# Fitting a minibinder to an intermediate filament rod

A helical protein surface rich in acidic and amide side chains, with nonpolar patches among them, poses a chemical problem: a binder must cover the greasy parts without stranding charges away from water. The target here is an intermediate filament (IF) rod domain-containing protein from Spirurina, possibly just one domain of it. All structures and outcomes below are computed predictions, and none comes from an assay.

Target sequence: MDQETLNRIDFQNQVQTLLEEIDFMRRVHDQEINELQAMAARDTTPENREYFKNELSSAIRDIRAEYDQICNMNRTDMESWYKLKVQEIQTQSTRQNLEQGYAKEEVKRLRVQLSELRGKLADLEGRNSLLEKQMQELNYQLEDDQRSYEAALNDRDAQIRKMREECQALMMELQMLLDTKQVCQ

Starting binder, 63 residues arranged as two helices joined by a loop: MSEQDLKELKELLEKMMERTKSFKEIVENLKSSPATDLVKKIVLKAIDELQKSQQETKEILDS

Structure prediction before any mutation:
């Protein structure tokens, strides 16, 4: 194995790890805030909202921890493989010039693979950027929905208070009428 | 790249794919609740996209 082959493998590992990390962490982080607000606003009291916030935050933390562990294991395996292959190449390089013909054809294949991986990276970065914009829009929508819900609750409370006041006024009027009737007779 | 080195790289990628599948199962088995179902849905979609990327990388190595 030559140095260009090791560079390709190292590039593939770095690209895949970066895409995995960027994609996953951006989605989970931005959605954590949005999902906590949406879930807390569903059928809930302030105490239930705090319970939902704690459960959701704990789940996201556990998911991030599992993903970070998997990424670290993948990185460690690839780096260990790369280190061993660099040592093998250093040992072999003192005797290897007969394979230059094969290396030329291998370089051509590896260049095609590198070009394809670079295209995939660019595509995934574009998808990630689009998803970030969509998550930001959802966050604004969730904030607007929460404001509307709170406004509706305040209106309902005001209507109930007004209805109580009207009932009290009617009961007082009835009592005054009953008192007046009693005095006349 | 030797045939043995390519096999070792493919085996490492298959380990990564298996770990991703194991992670997917952990997320699928999280307690279901109104608070967690939306997060599970979003994370599972991201995992599906990661699995697709891993499969495409494997196909590149096979060519």
């Amino acid at each position: 194995m030559d140095q260009e082959t090791l560079n390709r493998i190292d590039f593939q590992n770095q690209v895949q790890t970066l895409l995995e990390e960027i994609d996953f962490m951006r989605r989970v982080h931005d959605q954590e805030i949005n999902e906590l607000q949406a879930m807390a606003a569903r059928d809930t009291t302030p105490e239930n909202r705090e319970y939902f916030k704690n459960e959701l935050s704990s789940a996201i933390r556990d998911i991030r921890a599992e993903y970070d562990q998997i990424c670290n294991m993948n990185r460690t395996d690839m780096e260990s493989w790369y280190k061993l292959k660099v040592q093998e190449i250093q040992t072999q390089s003192t005797r290897q010039n007969l394979e230059q013909g094969y290396a030329k054809e291998e370089v051509k294949r590896l260049r095609v693979q590198l070009s394809e991986l670079r295209g995939k990276l660019a595509d995934l970065e574009g998808r990630n950027s689009l998803l970030e914009k969509q998550m930001q829009e959802l966050n604004y929508q969730l904030e607007d929905d929460q404001r509307s819900y709170e406004a509706a609750l305040n209106d309902r409370d005001a209507q109930i208070r007004k209805m109580r006041e009207e009932c009290q006024a009617l009961m007082m009027e009835l009592q005054m009428l009953l008192d007046t009737k009693q005095v006349c007779q | 790249m030797s045939e043995q080195d390519l096999k070792e790289l493919k085996e490492l990628l298959e380990k990564m794919m298996e770990r991703t599948k194991s992670f997917k199962e952990i997320v699928e088995n999280l307690k279901s609740s109104p608070a967690t179902d939306l997060v599970k849905k979003i994370v599972l979609k991201a995992i599906d996209e990661l699995q697709k990327s891993q499969q495409e990388t494997k196909e590149i190595l096979d060519s």

Mutations always refer to the binder. Each candidate is made from the working design, the best so far, and compared with it.

## 1. Position 9

Q: What does L9Y do in the first helix?

A: It is predicted to improve binding. Leu9 packs only on target Ile9, whereas Tyr9 also reaches target Met78 and Trp81, and the pose shifts. The broad aromatic ring plausibly covers this nonpolar patch more fully. L9Y enters the working design.

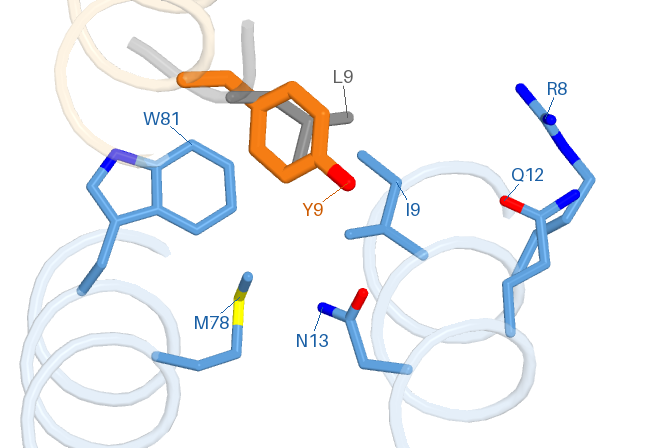
L9Y near target Ile9, Met78 and Trp81, with the old side chain gray, the new one orange and target residues blue. Dashes in these pictures mark polar contacts in a single prediction; the description keeps to bonds found in a majority of the models.

## 2. Positions 5, 19 and 23

Q: How does D5V+R19I+F23Y fare?

A: The predicted effect is strongly negative, with no reliable pose. In this first helix, Asp5 and Arg19 form salt bridges with target Lys85 and Asp77, which nonpolar replacements cannot make. Tyrosine also adds a hydroxyl where Phe23 meets target Ile63, Glu66, Tyr67 and Ile70. Any of these changes could be responsible.

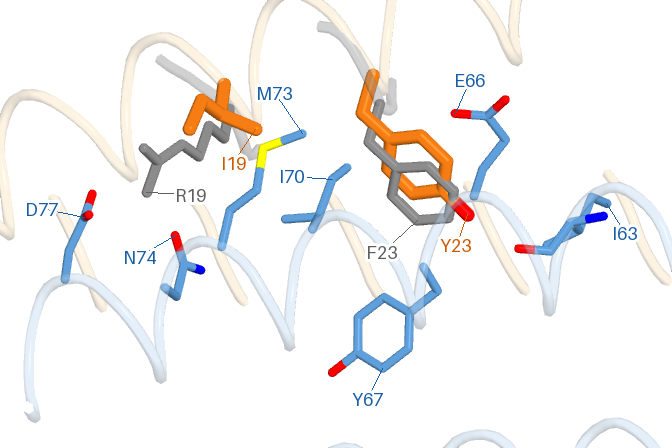
F23Y and R19I overlaid on the earlier pose, near target Tyr67, Ile70 and Asp77.

## 3. Position 27

Q: What follows from V27L, late in the first helix?

A: Predicted affinity decreases sharply, and the binder's placement becomes uncertain. Val27 only grazes target Ile63, so lost contacts explain little. The longer leucine may crowd the interface or the binder's own core.

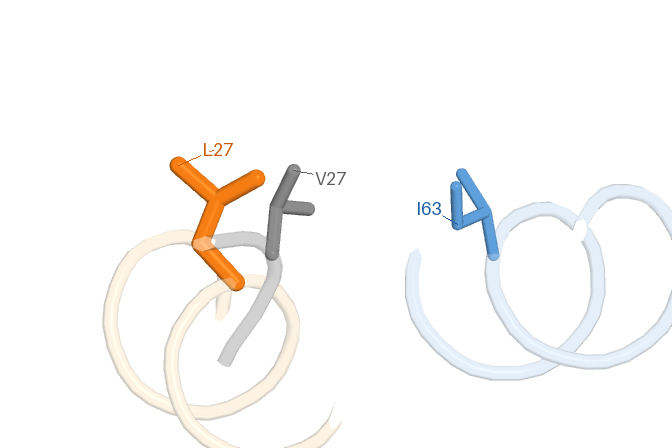
V27L overlaid on the earlier pose, beside target Ile63.

## 4. Position 1

Q: What happens with M1V at the binder's tip?

A: The candidate comes out behind in the prediction. Binder Met1 rests against the target's own Met1, but valine merely brushes target Asp2, and binder Asp5 loses its contact with target Met1 too. A short, branched side chain may lack the reach needed here.

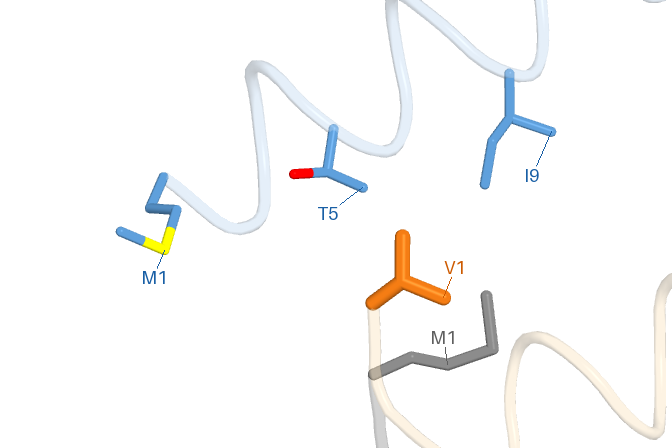
M1V near target Met1, Thr5 and Ile9.

## 5. Positions 2, 35 and 45

Q: What is the result of S2Y+A35I+K45A?

A: It is predicted to destabilize the complex severely, leaving no dependable arrangement. Ser2 hardly meets target Met1, and Lys45 has no consistent partner. Ala35, in the connecting loop, sits against target Phe52, Glu55 and Leu56. Isoleucine might be too bulky there, though its effect is not isolated.

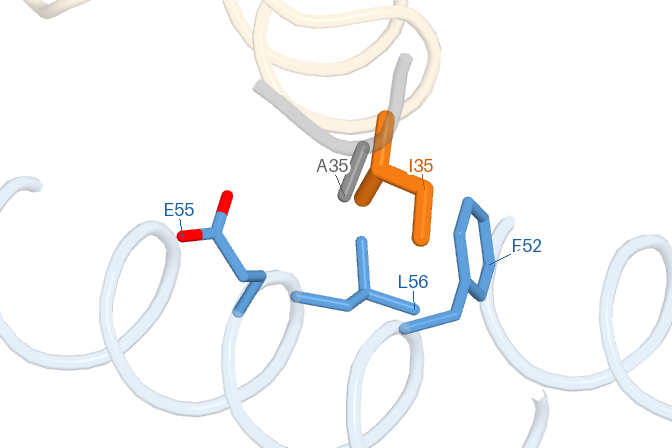
A35I overlaid on the earlier pose, near target Phe52, Glu55 and Leu56.

## 6. Positions 19, 46 and 50

Q: Where does R19K+A46D+L50M come out?

A: Far behind in the prediction, without a trustworthy pose. Arg19 hydrogen-bonds to target Asn74 and pairs with Asp77; lysine keeps the charge but offers fewer hydrogen-bonding directions. In the second helix, Ala46 skims target Arg27 and Leu50 lies on target Glu20. Aspartate at 46 could pair with that arginine but also sits near nonpolar surface. The cause remains open.

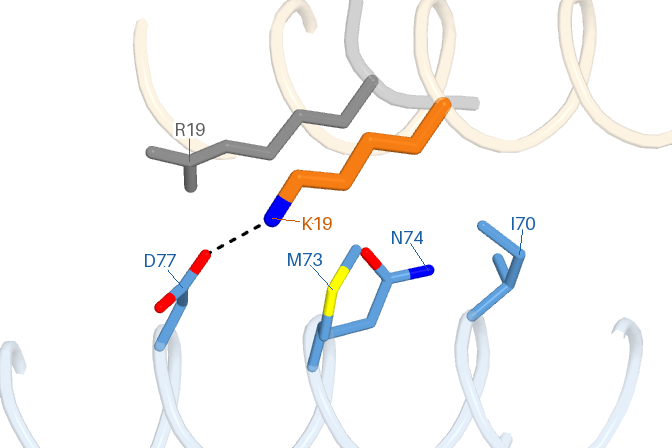
R19K near target Met73, Asn74 and Asp77.

## 7. Positions 15, 23 and 50

Q: How does the complex respond to K15Y+F23M+L50I?

A: Predicted affinity decreases greatly, and no clear binding mode emerges. Tyrosine cannot keep the salt bridge from Lys15 to target Asp77, and flexible methionine replaces the flat Phe23 ring beside target Tyr67. Either might be costly, and L50I also alters the side chain facing target Glu20.

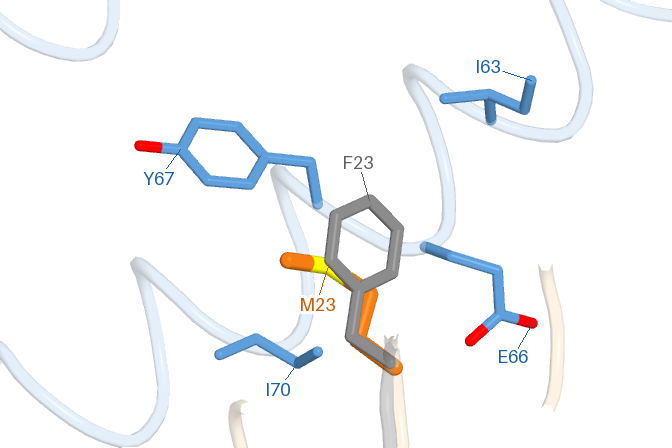
F23M overlaid on the earlier pose, near target Ile63, Tyr67 and Ile70.

## 8. Positions 14, 42 and 46

Q: What does E14A+I42A+A46I do?

A: The predicted effect is positive. Where Ala46 only skimmed target Arg27, Ile46 packs against it and target Phe24. Position 42 still meets target Gln31, and position 14 has no steady partner either way. Binder Thr36 gains target Glu55 and Ala59, while binder Ala35 loses target Leu56. Covering Phe24 is a plausible benefit, but the mutations share the credit and all carry forward.

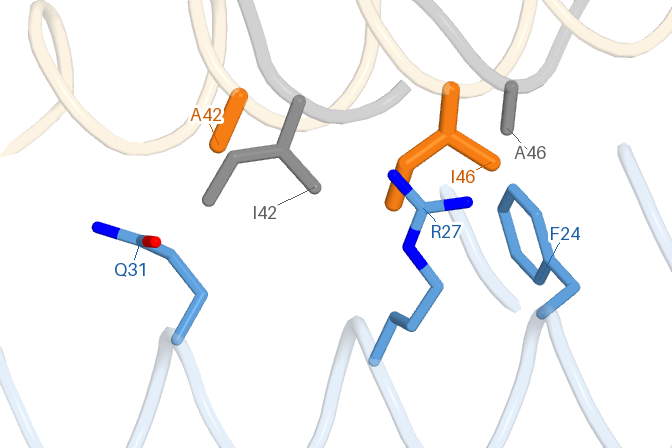
A46I and I42A near target Phe24, Arg27 and Gln31.

## 9. Positions 23, 42 and 43

Q: What comes of F23V+A42T+V43E?

A: The set is predicted to impair binding badly, and the model cannot place it with confidence. Binder Phe23 and Val43 both contact target Phe24 and Ile63. Shrinking one and charging the other probably spoils this hydrophobic cluster, whatever threonine does beside target Gln31.

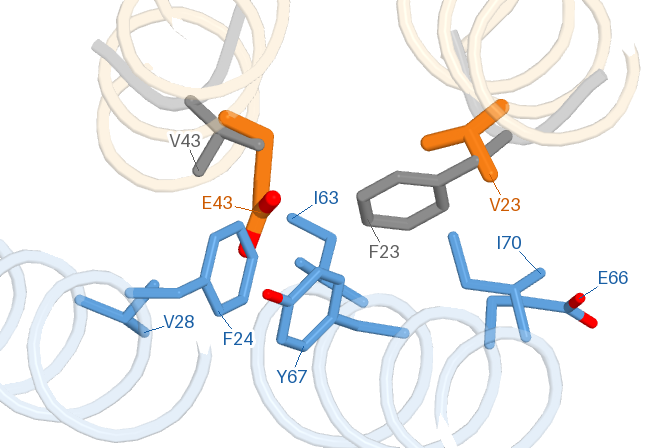
F23V and V43E overlaid on the earlier pose, near target Phe24, Ile63 and Tyr67.

## 10. Positions 9, 35 and 46

Q: How does Y9K+A35D+I46V compare?

A: It comes out well behind in the prediction, with its pose unresolved. In the current model, Tyr9 hydrogen-bonds to target Asn13, and lysine removes its ring. Asp35 would bring negative charge near target Glu55 and Phe52, while Val46 offers less surface to target Phe24. Each could contribute.

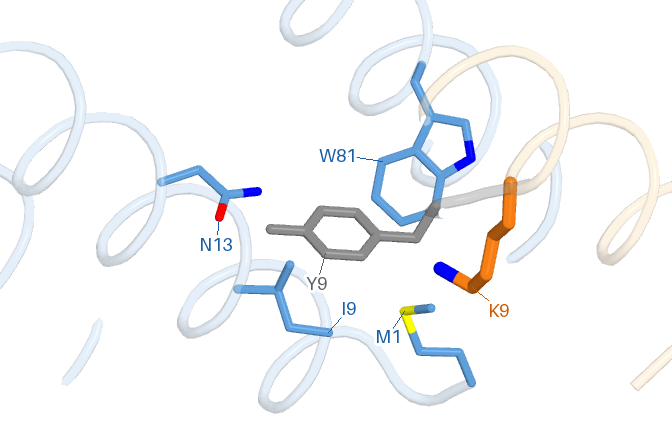
Y9K overlaid on the earlier pose, near target Ile9, Asn13 and Trp81.

## 11. Positions 15, 30 and 35

Q: What is the effect of K15R+L30E+A35L?

A: Predicted affinity decreases steeply, and no convincing complex forms. K15R preserves charge at a position now only loosely touching target Asp77. Likelier problems are a glutamate where the loop's Leu30 covers target Ile63, and added bulk at 35 beside target Phe52.

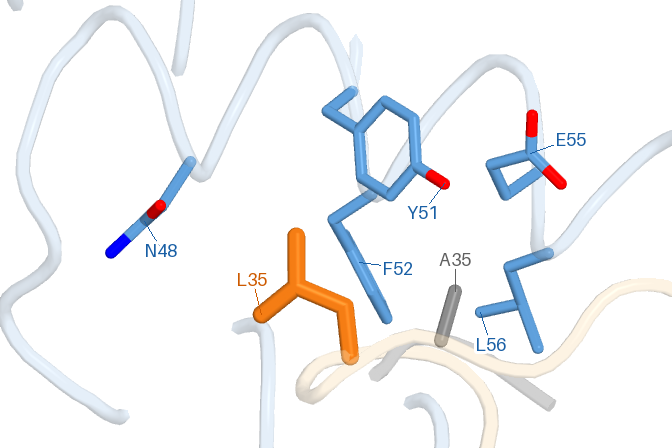
A35L near target Phe52, Glu55 and Leu56.

## 12. Positions 33, 38 and 49

Q: What happens with S33T+L38I+E49K?

A: The mutations are predicted to destabilize the complex markedly, and the pose shifts. Position 33 loses its faint contact with target Glu55, and position 38 moves from target Glu35 to Phe52. Glu49 pairs with target Arg27, whereas Lys49 pairs with target Glu32. Binder Phe23 also loses target Phe24. The charge reversal may drive this rearrangement, but it is not tested alone.

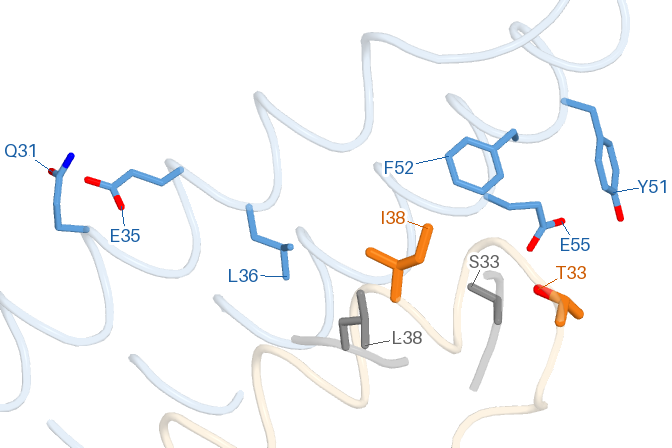
L38I and S33T near target Glu35, Phe52 and Glu55.

## 13. Position 16

Q: How does M16R fare in the first helix?

A: The predicted effect is heavily negative, with no settled pose. Met16 lies against target Asn74 and Met78. Arginine swaps a nonpolar tip for a charged one, but the old contacts alone do not explain so large a drop.

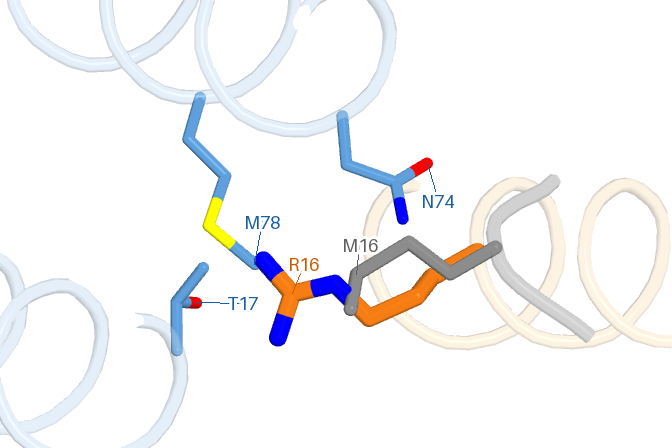
M16R overlaid on the earlier pose, near target Thr17, Asn74 and Met78.

## 14. Positions 12, 33 and 42

Q: What follows from L12Y+S33E+A42Q?

A: The candidate falls far behind in the prediction and cannot be positioned reliably. Larger side chains replace Leu12 against target Asp77 and Ala42 against target Gln31. Glu33 would face the like charge of target Glu55. Crowding and repulsion are both possible.

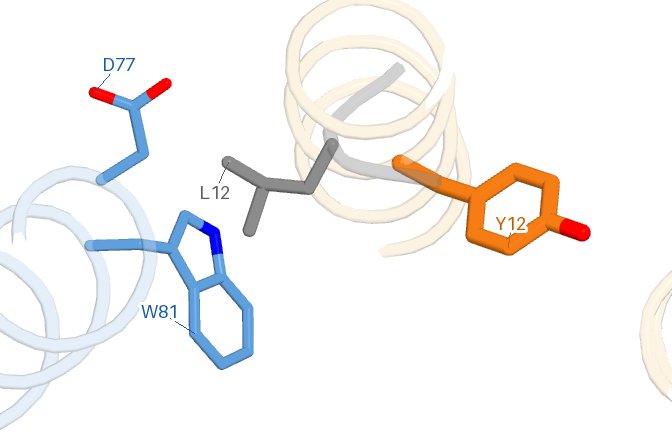
L12Y overlaid on the earlier pose, near target Asp77 and Trp81.

## 15. Positions 15, 23 and 42

Q: Where does K15R+F23E+A42K come out?

A: It is predicted to impair binding severely, leaving the pose in doubt. Glu23 would put a charge among the target's nonpolar side chains and near its Glu66. That seems more disruptive than Arg15 near target Asp77 or Lys42 near target Gln31, though the effects cannot be separated.

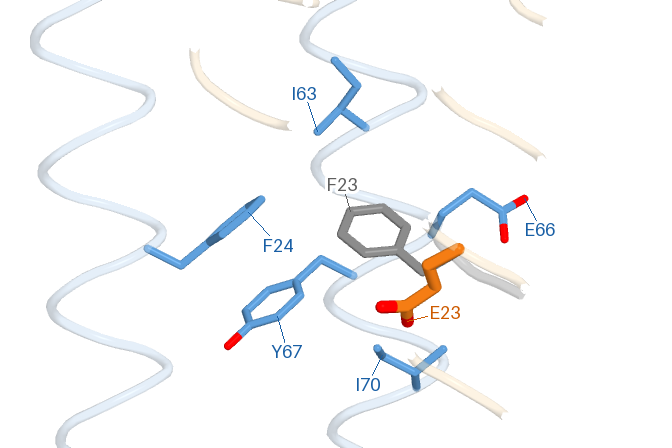
F23E overlaid on the earlier pose, near target Phe24, Glu66 and Tyr67.

## 16. Positions 16, 33 and 50

Q: What does M16R+S33T+L50I do?

A: Predicted affinity increases. Arg16 keeps target Asn74 but gives up Met78, which binder Tyr9 picks up. Thr33 hydrogen-bonds to target Glu55 and packs against it, while binder Ala35 loses that neighbor. Ile50 lets go of target Glu20.

The new hydrogen bond may help, yet M16R alone and S33T in candidate 12 both belong to much poorer predictions. The benefit apparently depends on the combination, and all three join the working design.

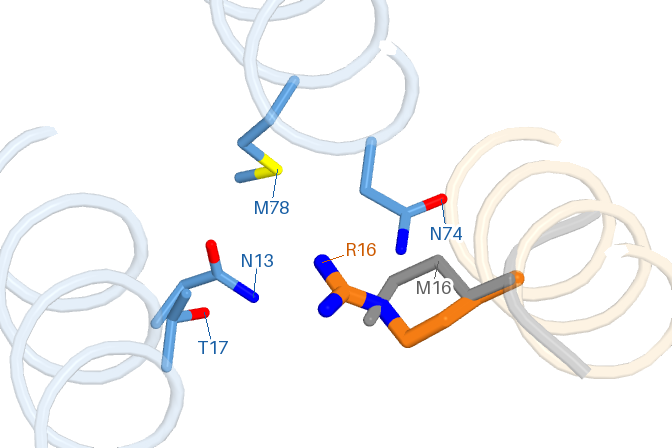
M16R near target Thr17, Asn74 and Met78.

## 17. Positions 16, 26 and 46

Q: How does R16I+I26W+I46L compare?

A: The predicted effect is negative. Ile16 adds target Met78 to its Asn74 contact, Trp26 extends from target Glu66 to Asp62 and Ile63, and Leu46 retains target Phe24 and Arg27. Binder Lys15 also regains its salt bridge to target Asp77. However, binder Glu8 loses its hydrogen bond to target Trp81, and binder Tyr9 loses target Met78. These losses may outweigh the extra packing.

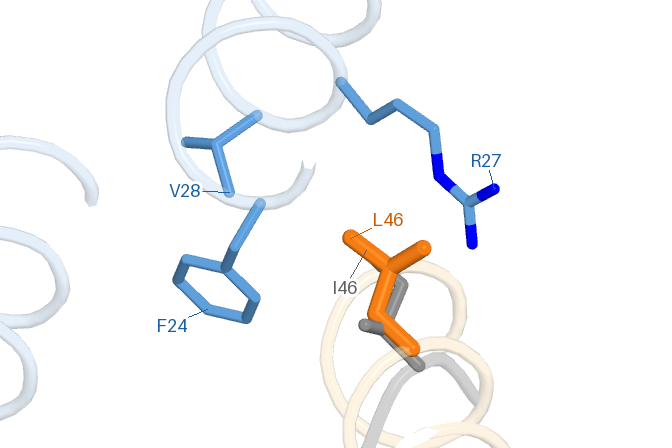
I46L near target Phe24, Arg27 and Val28.

## 18. Position 23

Q: What is the result of F23L?

A: It is predicted to destabilize the complex greatly, and no credible pose remains. Phe23 spans target Phe24, Ile63, Glu66, Tyr67 and Ile70. Leucine is also hydrophobic, so this isolated change suggests that the ring's size and shape matter, consistent with every other replacement tried here.

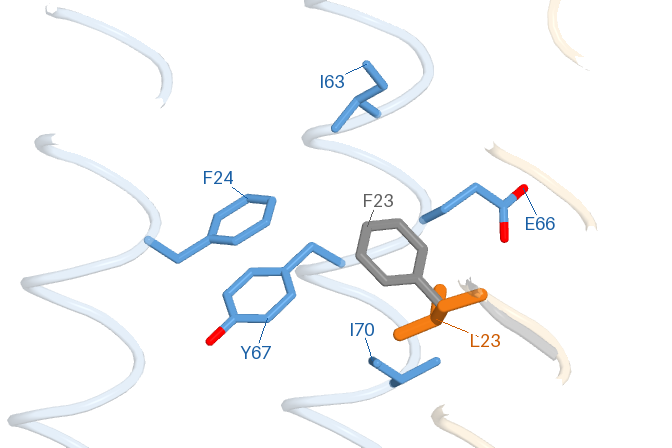
F23L overlaid on the earlier pose, near target Phe24, Ile63 and Tyr67.

## What this target wants

The best design is candidate 16, carrying L9Y+E14A+M16R+S33T+I42A+A46I+L50I. It comes out far ahead of the start in the prediction, with a confidently modelled interface.

Final sequence: MSEQDLKEYKELLAKRMERTKSFKEIVENLKSTPATDLVKKAVLKIIDEIQKSQQETKEILDS

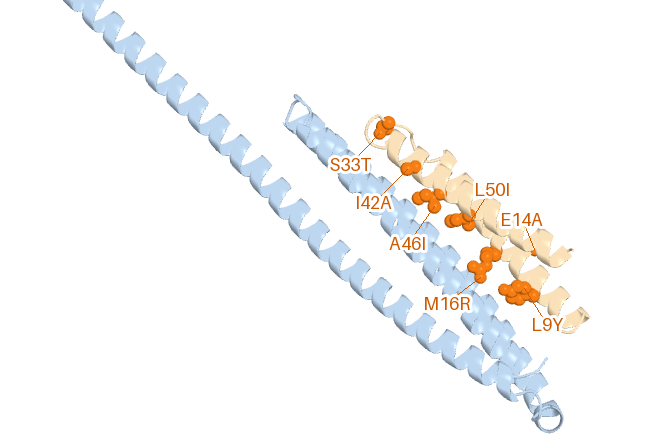
The whole final complex, with the target pale blue, the binder pale orange and side chains that differ from the start as orange spheres.

The predictions favor a hydrophobic center, with binder Phe23 against target Phe24, Ile63, Tyr67 and Ile70, flanked by binder Leu30, Val43 and Ile46. They also favor tyrosine at 9 over leucine, covering target Ile9, Met78 and Trp81. Methionine at 1 and valine at 27 each outperform the one alternative tried.

Polar partners surround this packing. Binder Asp5 and Glu8 pair with target Lys85, Arg19 with target Asn74 and Asp77, Thr33 with target Glu55, and Glu49 with target Arg27. None of these pairings is tested in isolation, and arginine at 16 is favored only alongside its companion mutations.

The predictions argue most clearly against replacing Phe23 or lengthening Val27 to leucine. Less certainly, because the evidence comes from combined mutations, they disfavor bulk or negative charge at 35, charge at 30 or 43, and reversing the charge at 49.